# Reading an antibody interface on the sigma 1 subunit of adaptor related protein complex 1

A tyrosine on one of the target's strands lay at the heart of this site, with four antibody side chains gathered around it and several lysines and arginines nearby. The target was adaptor related protein complex 1 subunit sigma 1 from Clupeocephala, possibly a single domain of it, and the binder was an antibody Fv. Nothing was measured in the laboratory, so every structure and binding effect here is a computational prediction.

Target sequence: MRFMLLFSRQGKLRLQKWYTATAERDKKKMVRELMQVVLARKPKMCSFLEWRDLKIVYKRYASLYFCCAVEEQDNELITLEVIHRFV

Starting antibody: VH: EVQLLESGGDLIQPGGSLRLSCAASGVLLSNYWLSWVRQAPGKGLEWVSIIVFADMSSYADSVKGRFTISRDNSKNTLYLQMHSLRAEDTAVYYCARTEPETMKPVWGKGTTVTVSS VL: DIVMTQSPSFLSASVGDRVTITCRASQGILKYLAWYQQKPGKAPKLLIQAASTLQSGVPSRFSGSGSGTEFTLTISSLQPEDFATYYCQQYDELLPTFGQGTKVEIK

Modelled complex:
């Protein structure tokens, strides 16, 4: 687990939690870019995508998006657990 | 059969501290987004704080830096730790649980906090 | 924060009257709006969610409409048990916010 985000459909970051030491500059850049990618996706698209070296799982809760980022090389059990929590 | 019961409301002086609790029965609070909502006497409702998955939390500007929302899943209990209380914090405090997918809330009965000299 | 403005703040009506309460959001909230009823000394009761979806156990005389920035709650034939304060609430963004309330009193 690298981070979790909660953001609005308008692209406003509401909550964030980081599990790895990350410079504030890098956090801001990653959040901005990831929100743009997720919000550009159509509502029926798969709630899973690859972005940079990360696996991204997201889910819409009313007008809000919950987003989890895990290492792409993380084992299948960790990936399945993240998906299970969302689904 | 689902019940939320708030407790810990009291009469306290300005500057004091108080911890509110919300115990749940009939449901596991870990499955929900949880909130505190308050109502000052004769006034409207105000959403004070929310805690979501992974214990990420948000606060109304009026309470930021003074209030902390938390939960203990082993006790199935939600908390609101209040510090630096002011007269304007006087209210009935309700806990609420919200199903994340529908945003449909269930409310507790409320506990009264009075901040007075 | 999204500001919710209700009108009127007070409403005096007779049993049997049609009552309409309006709620305006400071920005578009799609249909993410709820209506609550609150009686003195009681927790709020959810009446309507998603602007128009009547909750289980709520009498059919209650209805809601609107989207975007303008919403209405309608009571088609006011009953004695409907004297209460009504709140709209947006849940489009965190934190949710309430309107000031509309107190409905008997004439």
């Amino acid at each position: 687990m690298r981070f979790m985000l909660l953001f609005s459909r308008q692209g406003k970051l509401r909550l964030q939690k980081w599990y790895t030491a990350t410079a504030e500059r890098d956090k801001k850049k990653m959040v901005r870019e990831l929100m743009q990618v997720v919000l550009a996706r159509k509502p029926k698209m798969c709630s899973f995508l690859e972005w940079r070296d990360l696996k991204i799982v997201y889910k819409r809760y009313a007008s809000l998006y919950f987003c989890c980022a895990v290492e792409e090389q993380d084992n299948e059990l960790i990936t399945l657990e993240v998906i299970h929590r969302f689904v | 059969e689902v019940q939320l019961l708030e407790s810990g409301g009291d009469l306290i002086q300005p500057g004091g501290s108080l911890r509110l609790s919300c115990a749940a029965s009939g449901v596991l609070l870990s499955n929900y987004w949880l909130s505190w909502v308050r109502q000052a006497p004769g006034k409207g409702l105000e959403w004070v704080s929310i805690i979501v998955f992974a214990d990420m939390s948000s606060y109304a500007d009026s309470v930021k830096g003074r209030f902390t929302i938390s939960r203990d899943n082993s006790k199935n209990t939600l908390y609101l730790q209040m510090h630096s209380l002011r007269a304007e914090d006087t209210a009935v405090y309700y806990c609420a649980r919200t199903e994340p997918e529908t945003m449909k809330p269930v409310w507790g009965k409320g506990t009264t906090v009075t901040v007075s000299s | 924060d999204i500001v919710m403005t209700q009108s009127p703040s007070f409403l005096s009506a007779s049993v049997g009257d049609r009552v309409t309460i309006t709620c305006r959001a400071s920005q578009g909230i799609l249909k993410y709006l709820a209506w609550y009823q609150q009686k003195p000394g009681k927790a709020p009761k959810l009446l309507i969610q998603a602007a128009s979806t009547l909750q289980s156990g709520v009498p059919s005389r209650f209805s809601g409409s609107g989207s975007g920035t303008e919403f209405t709650l309608t009571i088609s034939s006011l009953q004695p048990e409907d004297f209460a304060t009504y709140y709209c609430q947006q849940y489009d963004e965190l934190l949710p916010t309430f309107g000031q309330g509309t107190k409905v009193e008997i004439k």

Numbering runs sequentially along each chain. Antibody residues are labelled VH or VL, and unlabelled residues belong to the target.

At the start, VH Trp33, Phe53, Pro100 and Glu101 surrounded the target's Tyr61. Salt bridges joined VH Glu101 to Lys59, VL Asp92 to Arg9, and VL Glu93 to Arg14. Each variant was built on and compared with the reference, meaning the best design up to that point.

## 1. VH W33F, M56Q and P100W with VL D92F

These four mutations were predicted to weaken binding greatly. The variant could not be placed reliably on the target, so only the old contacts offer clues.

VH Trp33 in CDR-H1 had rested against Leu6, Tyr61 and Leu64, VH Met56 in CDR-H2 lay along Leu15 to Lys17, and VH Pro100 in CDR-H3 touched Tyr61. VL Asp92 in CDR-L3 had paired with Arg9 and hydrogen-bonded to Gln10 and Ser63. Phenylalanine cannot supply those side-chain bonds, though the altered VH packing may have mattered as much.

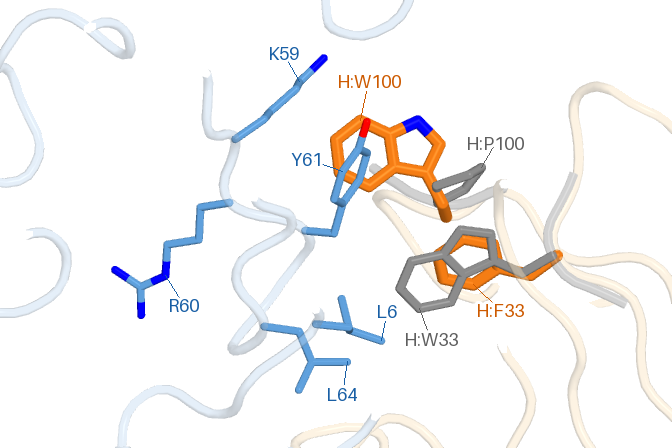
VH P100W and W33F are overlaid on the reference pose near Leu6, Tyr61 and Leu64, with old side chains gray, new ones orange and target residues blue. The close-ups each come from a single predicted structure, whose polar contacts are dashed; the text goes by what most predictions agree on, which may be fewer bonds.

## 2. VL Y32L and Y91E

This variant was expected to be a weaker binder, and its position on the target was uncertain. VL Tyr32 in CDR-L1 had covered Ala62 and Ser63, while VL Tyr91 in CDR-L3 also leaned on Ala62. Broad rings can fit closely over such small loop residues. Leucine offers less flat surface, and glutamate would bring a charge beside a methyl group, so either could have been costly.

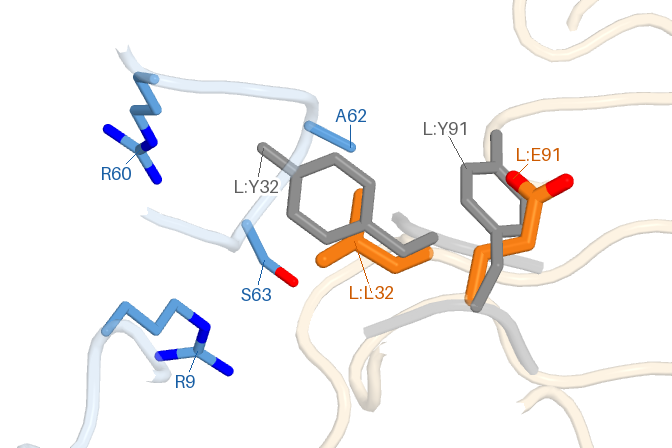
VL Y32L and Y91E are laid onto the reference pose near Arg60, Ala62 and Ser63.

## 3. VH S57N and P100L with VL G28K and E93R

A large loss of binding was predicted for this set, and no dependable pose emerged. In the reference, VH Ser57 in CDR-H2 only grazed Leu15, and VH Pro100 met Tyr61. The backbone of VL Gly28 in CDR-L1 hydrogen-bonded to Arg9, and VL Glu93 in CDR-L3 paired with Arg14. Both VL mutations put positive charges where the antibody faced arginines. Repulsion is thus a plausible cause, although neither was tested alone.

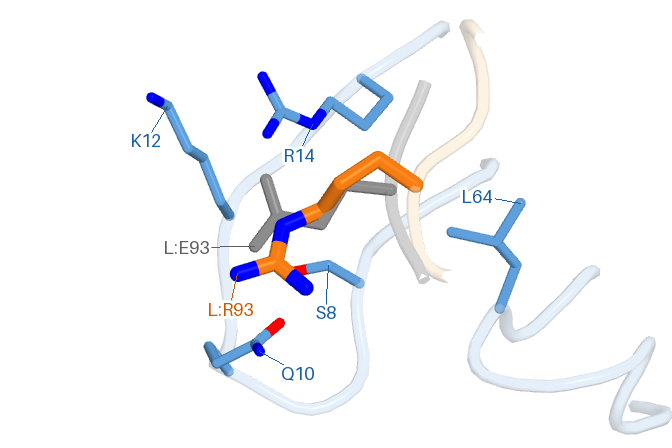
VL E93R is overlaid on the reference pose beside Gln10, Lys12 and Arg14.

## 4. VH S58K and VL L94R

The pair was predicted to make a much weaker binder. VH Ser58 in CDR-H2 had brushed Leu15, and VL Leu94 in CDR-L3 had lightly touched Leu6, Arg14, Leu15 and Leu64. Long, positively charged side chains probably suited neither these leucines nor the arginine among them. With no trustworthy model of the complex, that remains an inference.

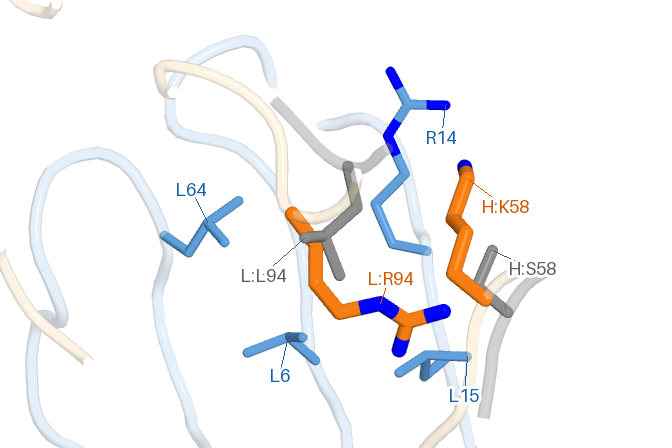
VL L94R and VH S58K are superimposed on the reference pose near Leu6, Arg14, Leu15 and Leu64.

## 5. VH A54G and VL T53S

Together these mutations were predicted to strengthen binding, and the variant became the reference. VH Gly54 in CDR-H2 kept the backbone hydrogen bond to Lys17 that alanine had made. VL position 53 in CDR-L2 had no lasting target contact as either threonine or serine. Glycine may have let the VH loop settle more easily, but the contacts at these positions do not explain the gain.

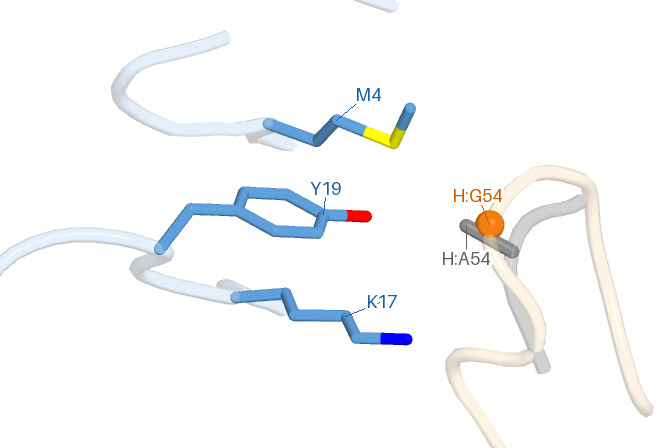
VH A54G is shown with Met4, Lys17 and Tyr19.

## 6. VH S30T, F53W and G54V with VL L94E

This combination was expected to be a far weaker binder, and its pose was unreliable. VH Ser30 in CDR-H1 had made no stable contact. In CDR-H2, however, VH Phe53 now lay against Phe66 and Phe86, and VH Gly54 bonded to Lys17. A larger ring beside a branched valine may have crowded this loop. VL L94E also replaced a nonpolar contact with Leu15 by a charge, another possible penalty.

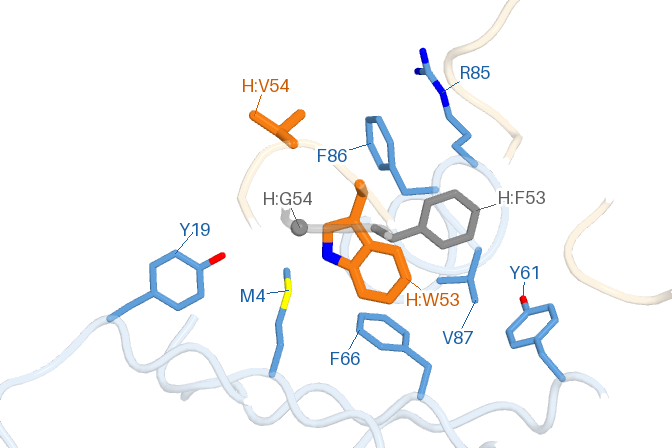
VH F53W and G54V appear with Met4, Tyr61, Phe66 and Phe86.

## 7. VH S30E with VL Y32R, Y91L and D92Y

Binding was predicted to weaken sharply with these mutations, which left no convincing pose. VH Ser30 had been free of steady contacts, whereas the three VL residues all gripped the loop at Ala62 and Ser63. VL Tyr32 also hydrogen-bonded to Arg60, and VL Asp92 paired with Arg9. Adding an arginine and removing an acid beside these basic residues was probably unfavorable, as was giving up both original rings.

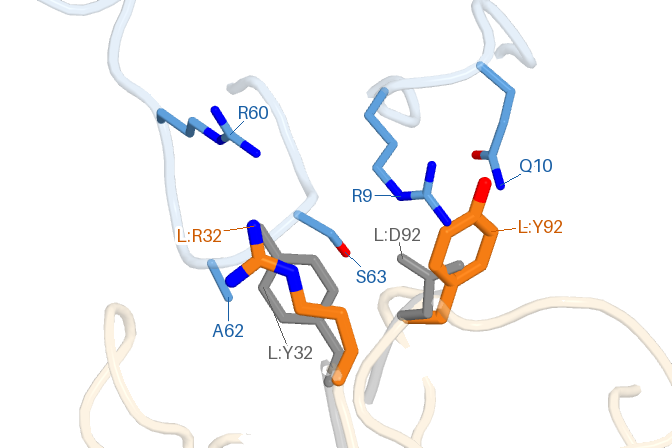
VL Y32R and D92Y are placed on the reference pose near Arg9, Arg60, Ala62 and Ser63.

## 8. VH F53S with VL I29L, L30W and Y91F

The prediction for this variant was much weaker binding, without a well-defined complex. Serine is too small to replace the packing of VH Phe53 against Phe66 and Phe86. In CDR-L1, VL Ile29 had skimmed Arg9 and VL Leu30 had pressed against it, so tryptophan might have been too bulky there. VL Y91F retained a ring at the position facing Ala62 and looked milder, but the effects could not be separated.

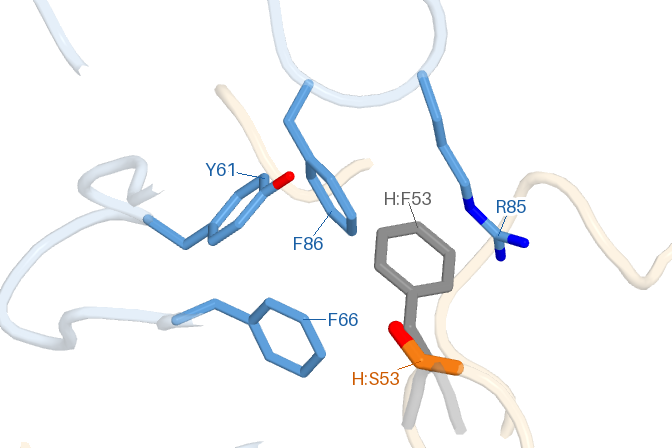
VH F53S is overlaid on the reference pose beside Tyr61, Phe66 and Phe86.

## 9. VL E93D

This single mutation was expected to give a stronger binder and was carried forward. In CDR-L3, glutamate had both packed against Arg14 and formed a salt bridge with it. Aspartate kept only the salt bridge, suggesting that the charge mattered more than the extra packing. A shorter acid has less flexibility to lose on binding, which may account for the benefit.

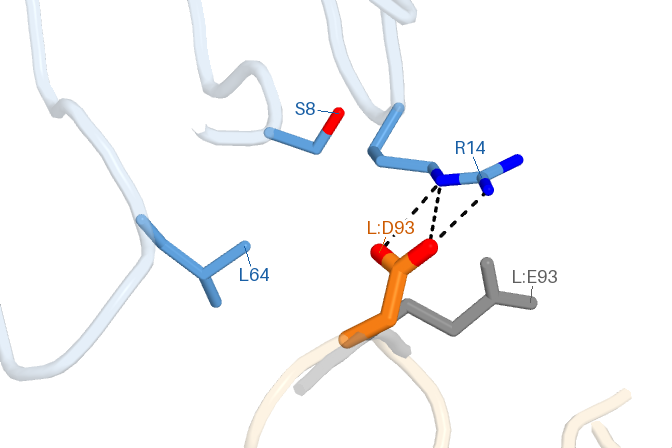
VL E93D is shown with Ser8, Arg14 and Leu64.

## 10. VH S58L and VL Y32G

These two mutations were predicted to weaken binding severely. VH Leu58 did pack against Leu15, which serine had only grazed. VL Gly32, however, lost the tyrosine's hydrogen bond to Arg60 and its cover over Ala62 and Ser63. The unchanged VL Tyr91 lost its contact with Ala62 as well. VL Tyr32 therefore seemed to support a whole patch, worth more than the new leucine contact, although the leucine may have carried its own cost.

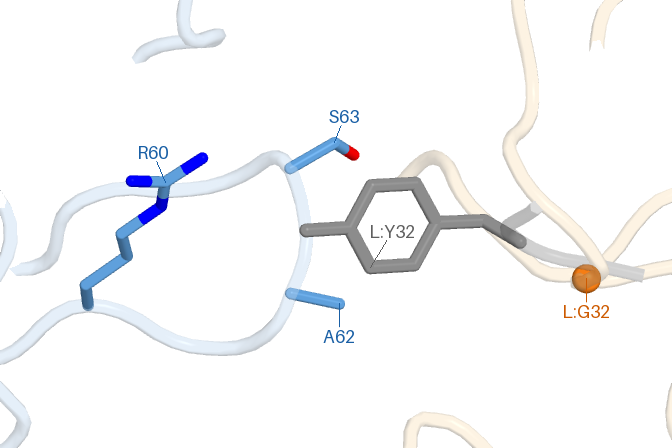
VL Y32G is drawn beside Arg60, Ala62 and Ser63.

## 11. VH S30R, D55N, S58D and E101D

The variant was expected to be a stronger binder, and it replaced the reference. In CDR-H2, VH Asp58 traded serine's faint touch on Leu15 for a salt bridge with Arg14, while VH Asn55 reached Val87 from a position that had lacked steady contact. VH Asp101 in CDR-H3 kept the salt bridge to Lys59 but gave up glutamate's packing against Lys59 and Tyr61. VH Arg30 only brushed His84 and Arg85, much as serine had brushed Arg85.

A second acid at Arg14 is an attractive explanation, consistent with the poor predictions for variants carrying lysine or leucine at VH position 58. Still, the gain can only be credited to the group.

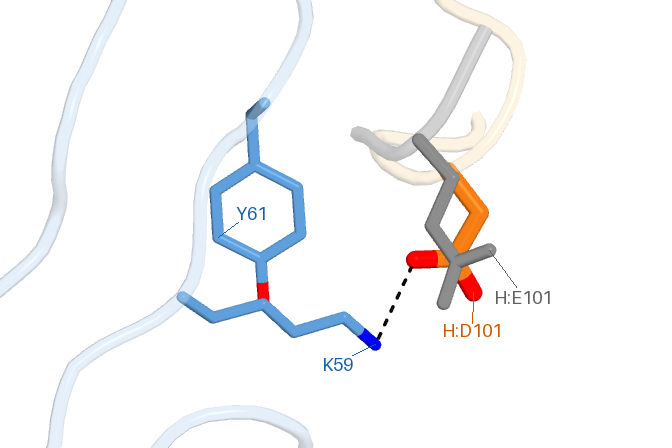
VH E101D is shown next to Lys59 and Tyr61.

## 12. VL L30V

Predicted binding was essentially unchanged by this mutation, so the reference kept leucine. The shorter valine in CDR-L1 made only glancing contact with Arg9, where leucine had packed against it. That packing apparently contributed little.

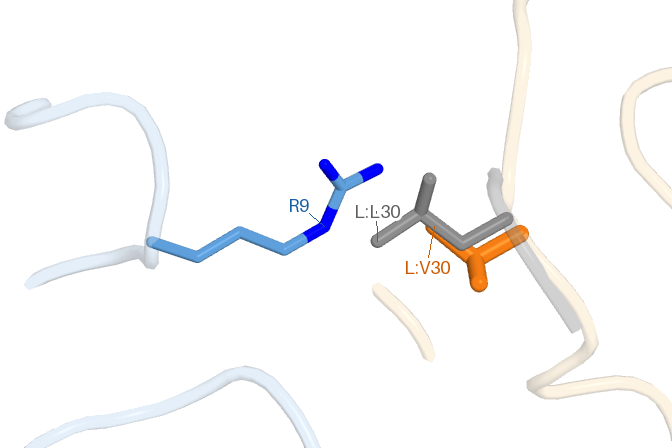
VL L30V is shown beside Arg9.

## 13. VH F53Q, E99Y and D101Y with VL I29W

A far weaker binder was expected from these mutations, and no reliable placement was found. VH Phe53 had by now settled against Phe66, Ile83 and His84, a largely nonpolar surface that glutamine would probably match poorly. VH D101Y removed the charge that paired with Lys59. VH Glu99 in CDR-H3 had no steady contact and VL Ile29 hardly reached Arg9, but large rings at those positions could have distorted their loops.

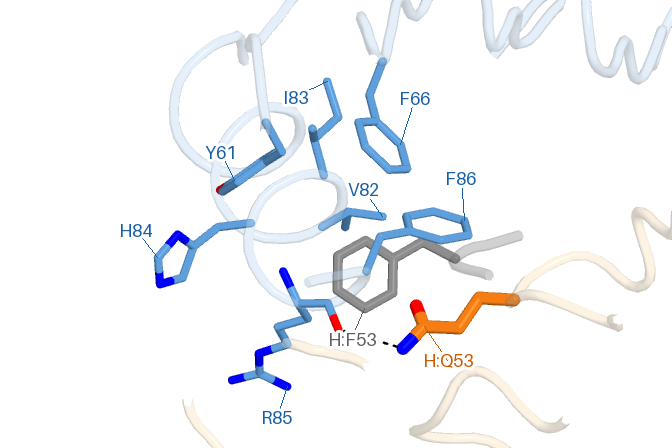
VH F53Q appears with Tyr61, Phe66, Ile83 and His84.

## 14. VH P100R and VL L30M

This pair was predicted to weaken binding. Both packing contacts survived, with VH Arg100 on Tyr61 and VL Met30 on Arg9, and the arginine even added a hydrogen bond to the Arg85 backbone. The contacts therefore do not explain the loss. Possibly the rigid proline had helped shape CDR-H3, or another positive charge was unwelcome near this basic surface.

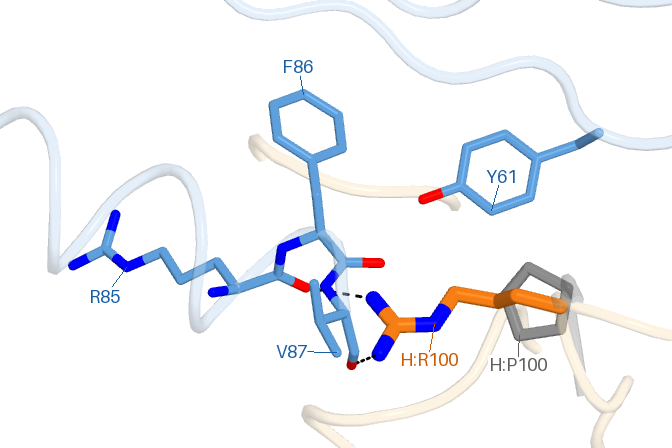
VH P100R is shown with Tyr61, Arg85, Phe86 and Val87.

## 15. VH W33I

With this one mutation, the antibody was expected to be a weaker binder. Tryptophan in CDR-H1 had spanned Tyr61 and Leu64, whereas isoleucine held no steady contact. The hydrogen bond from VL Tyr32 to Arg60 also disappeared. Hydrophobicity alone was evidently insufficient, and the large indole ring probably helped to seat both chains.

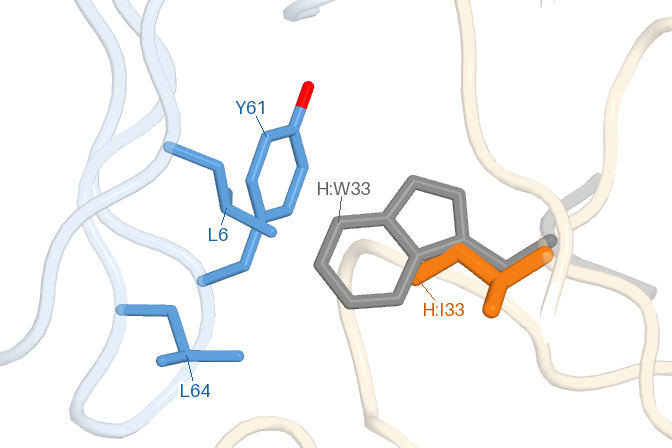
VH W33I is drawn with Leu6, Tyr61 and Leu64.

## 16. VH N55D

Restoring the original aspartate was predicted to leave binding about the same, and the reference stayed in place. This CDR-H2 residue exchanged packing against Val87 for a slight touch on Lys17. The result suggests that VH D55N was not the main source of the gain in variant 11.

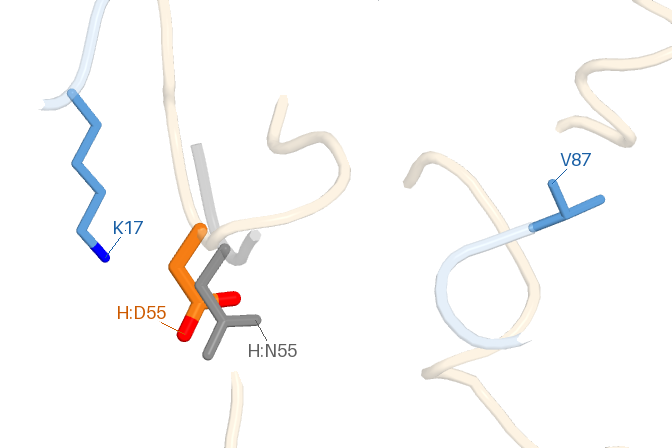
VH N55D is shown with Lys17 and Val87.

## The resulting design

Variant 11 was the best overall. It carried VH S30R, A54G, D55N, S58D and E101D with VL T53S and E93D. It was expected to be a much stronger binder than the starting antibody, and its interface was modelled with confidence.

Final antibody: VH: EVQLLESGGDLIQPGGSLRLSCAASGVLLRNYWLSWVRQAPGKGLEWVSIIVFGNMSDYADSVKGRFTISRDNSKNTLYLQMHSLRAEDTAVYYCARTEPDTMKPVWGKGTTVTVSS VL: DIVMTQSPSFLSASVGDRVTITCRASQGILKYLAWYQQKPGKAPKLLIQAASSLQSGVPSRFSGSGSGTEFTLTISSLQPEDFATYYCQQYDDLLPTFGQGTKVEIK

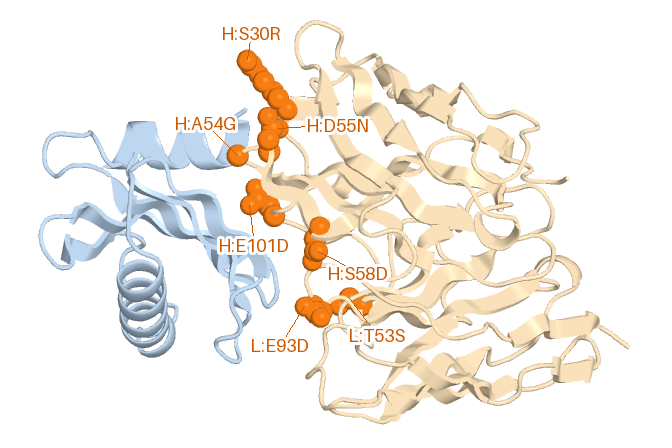
The whole final complex shows the target in pale blue and the antibody in pale orange, with side chains that differ from the start as orange spheres.

## What the predictions favor at this site

The predictions favored large aromatic side chains at the center. VH Trp33 covered Tyr61 and Leu64, VH Phe53 met Phe66, Ile83 and His84, and VL Tyr32 and Tyr91 lay over Ala62. Nonpolar support came from VH Met56 along Leu15 to Lys17, VH Pro100 on Tyr61, and VL Leu94 among the target's leucines. Glycine at VH position 54 accommodated the backbone bond to Lys17.

Around this core, they favored short acids facing basic residues: VL Asp92 at Arg9, VL Asp93 and VH Asp58 at Arg14, and VH Asp101 at Lys59. VL position 30 and VH position 55 tolerated conservative changes.

The changes to avoid were shrinking the central rings, removing those acids, crowding CDR-H2 and placing positive charges opposite Arg9, Arg14 or Arg60. Only the preferences for VH Trp33 and VL Asp93 were established by single mutations in the models, and the others were inferred from contacts and combined changes.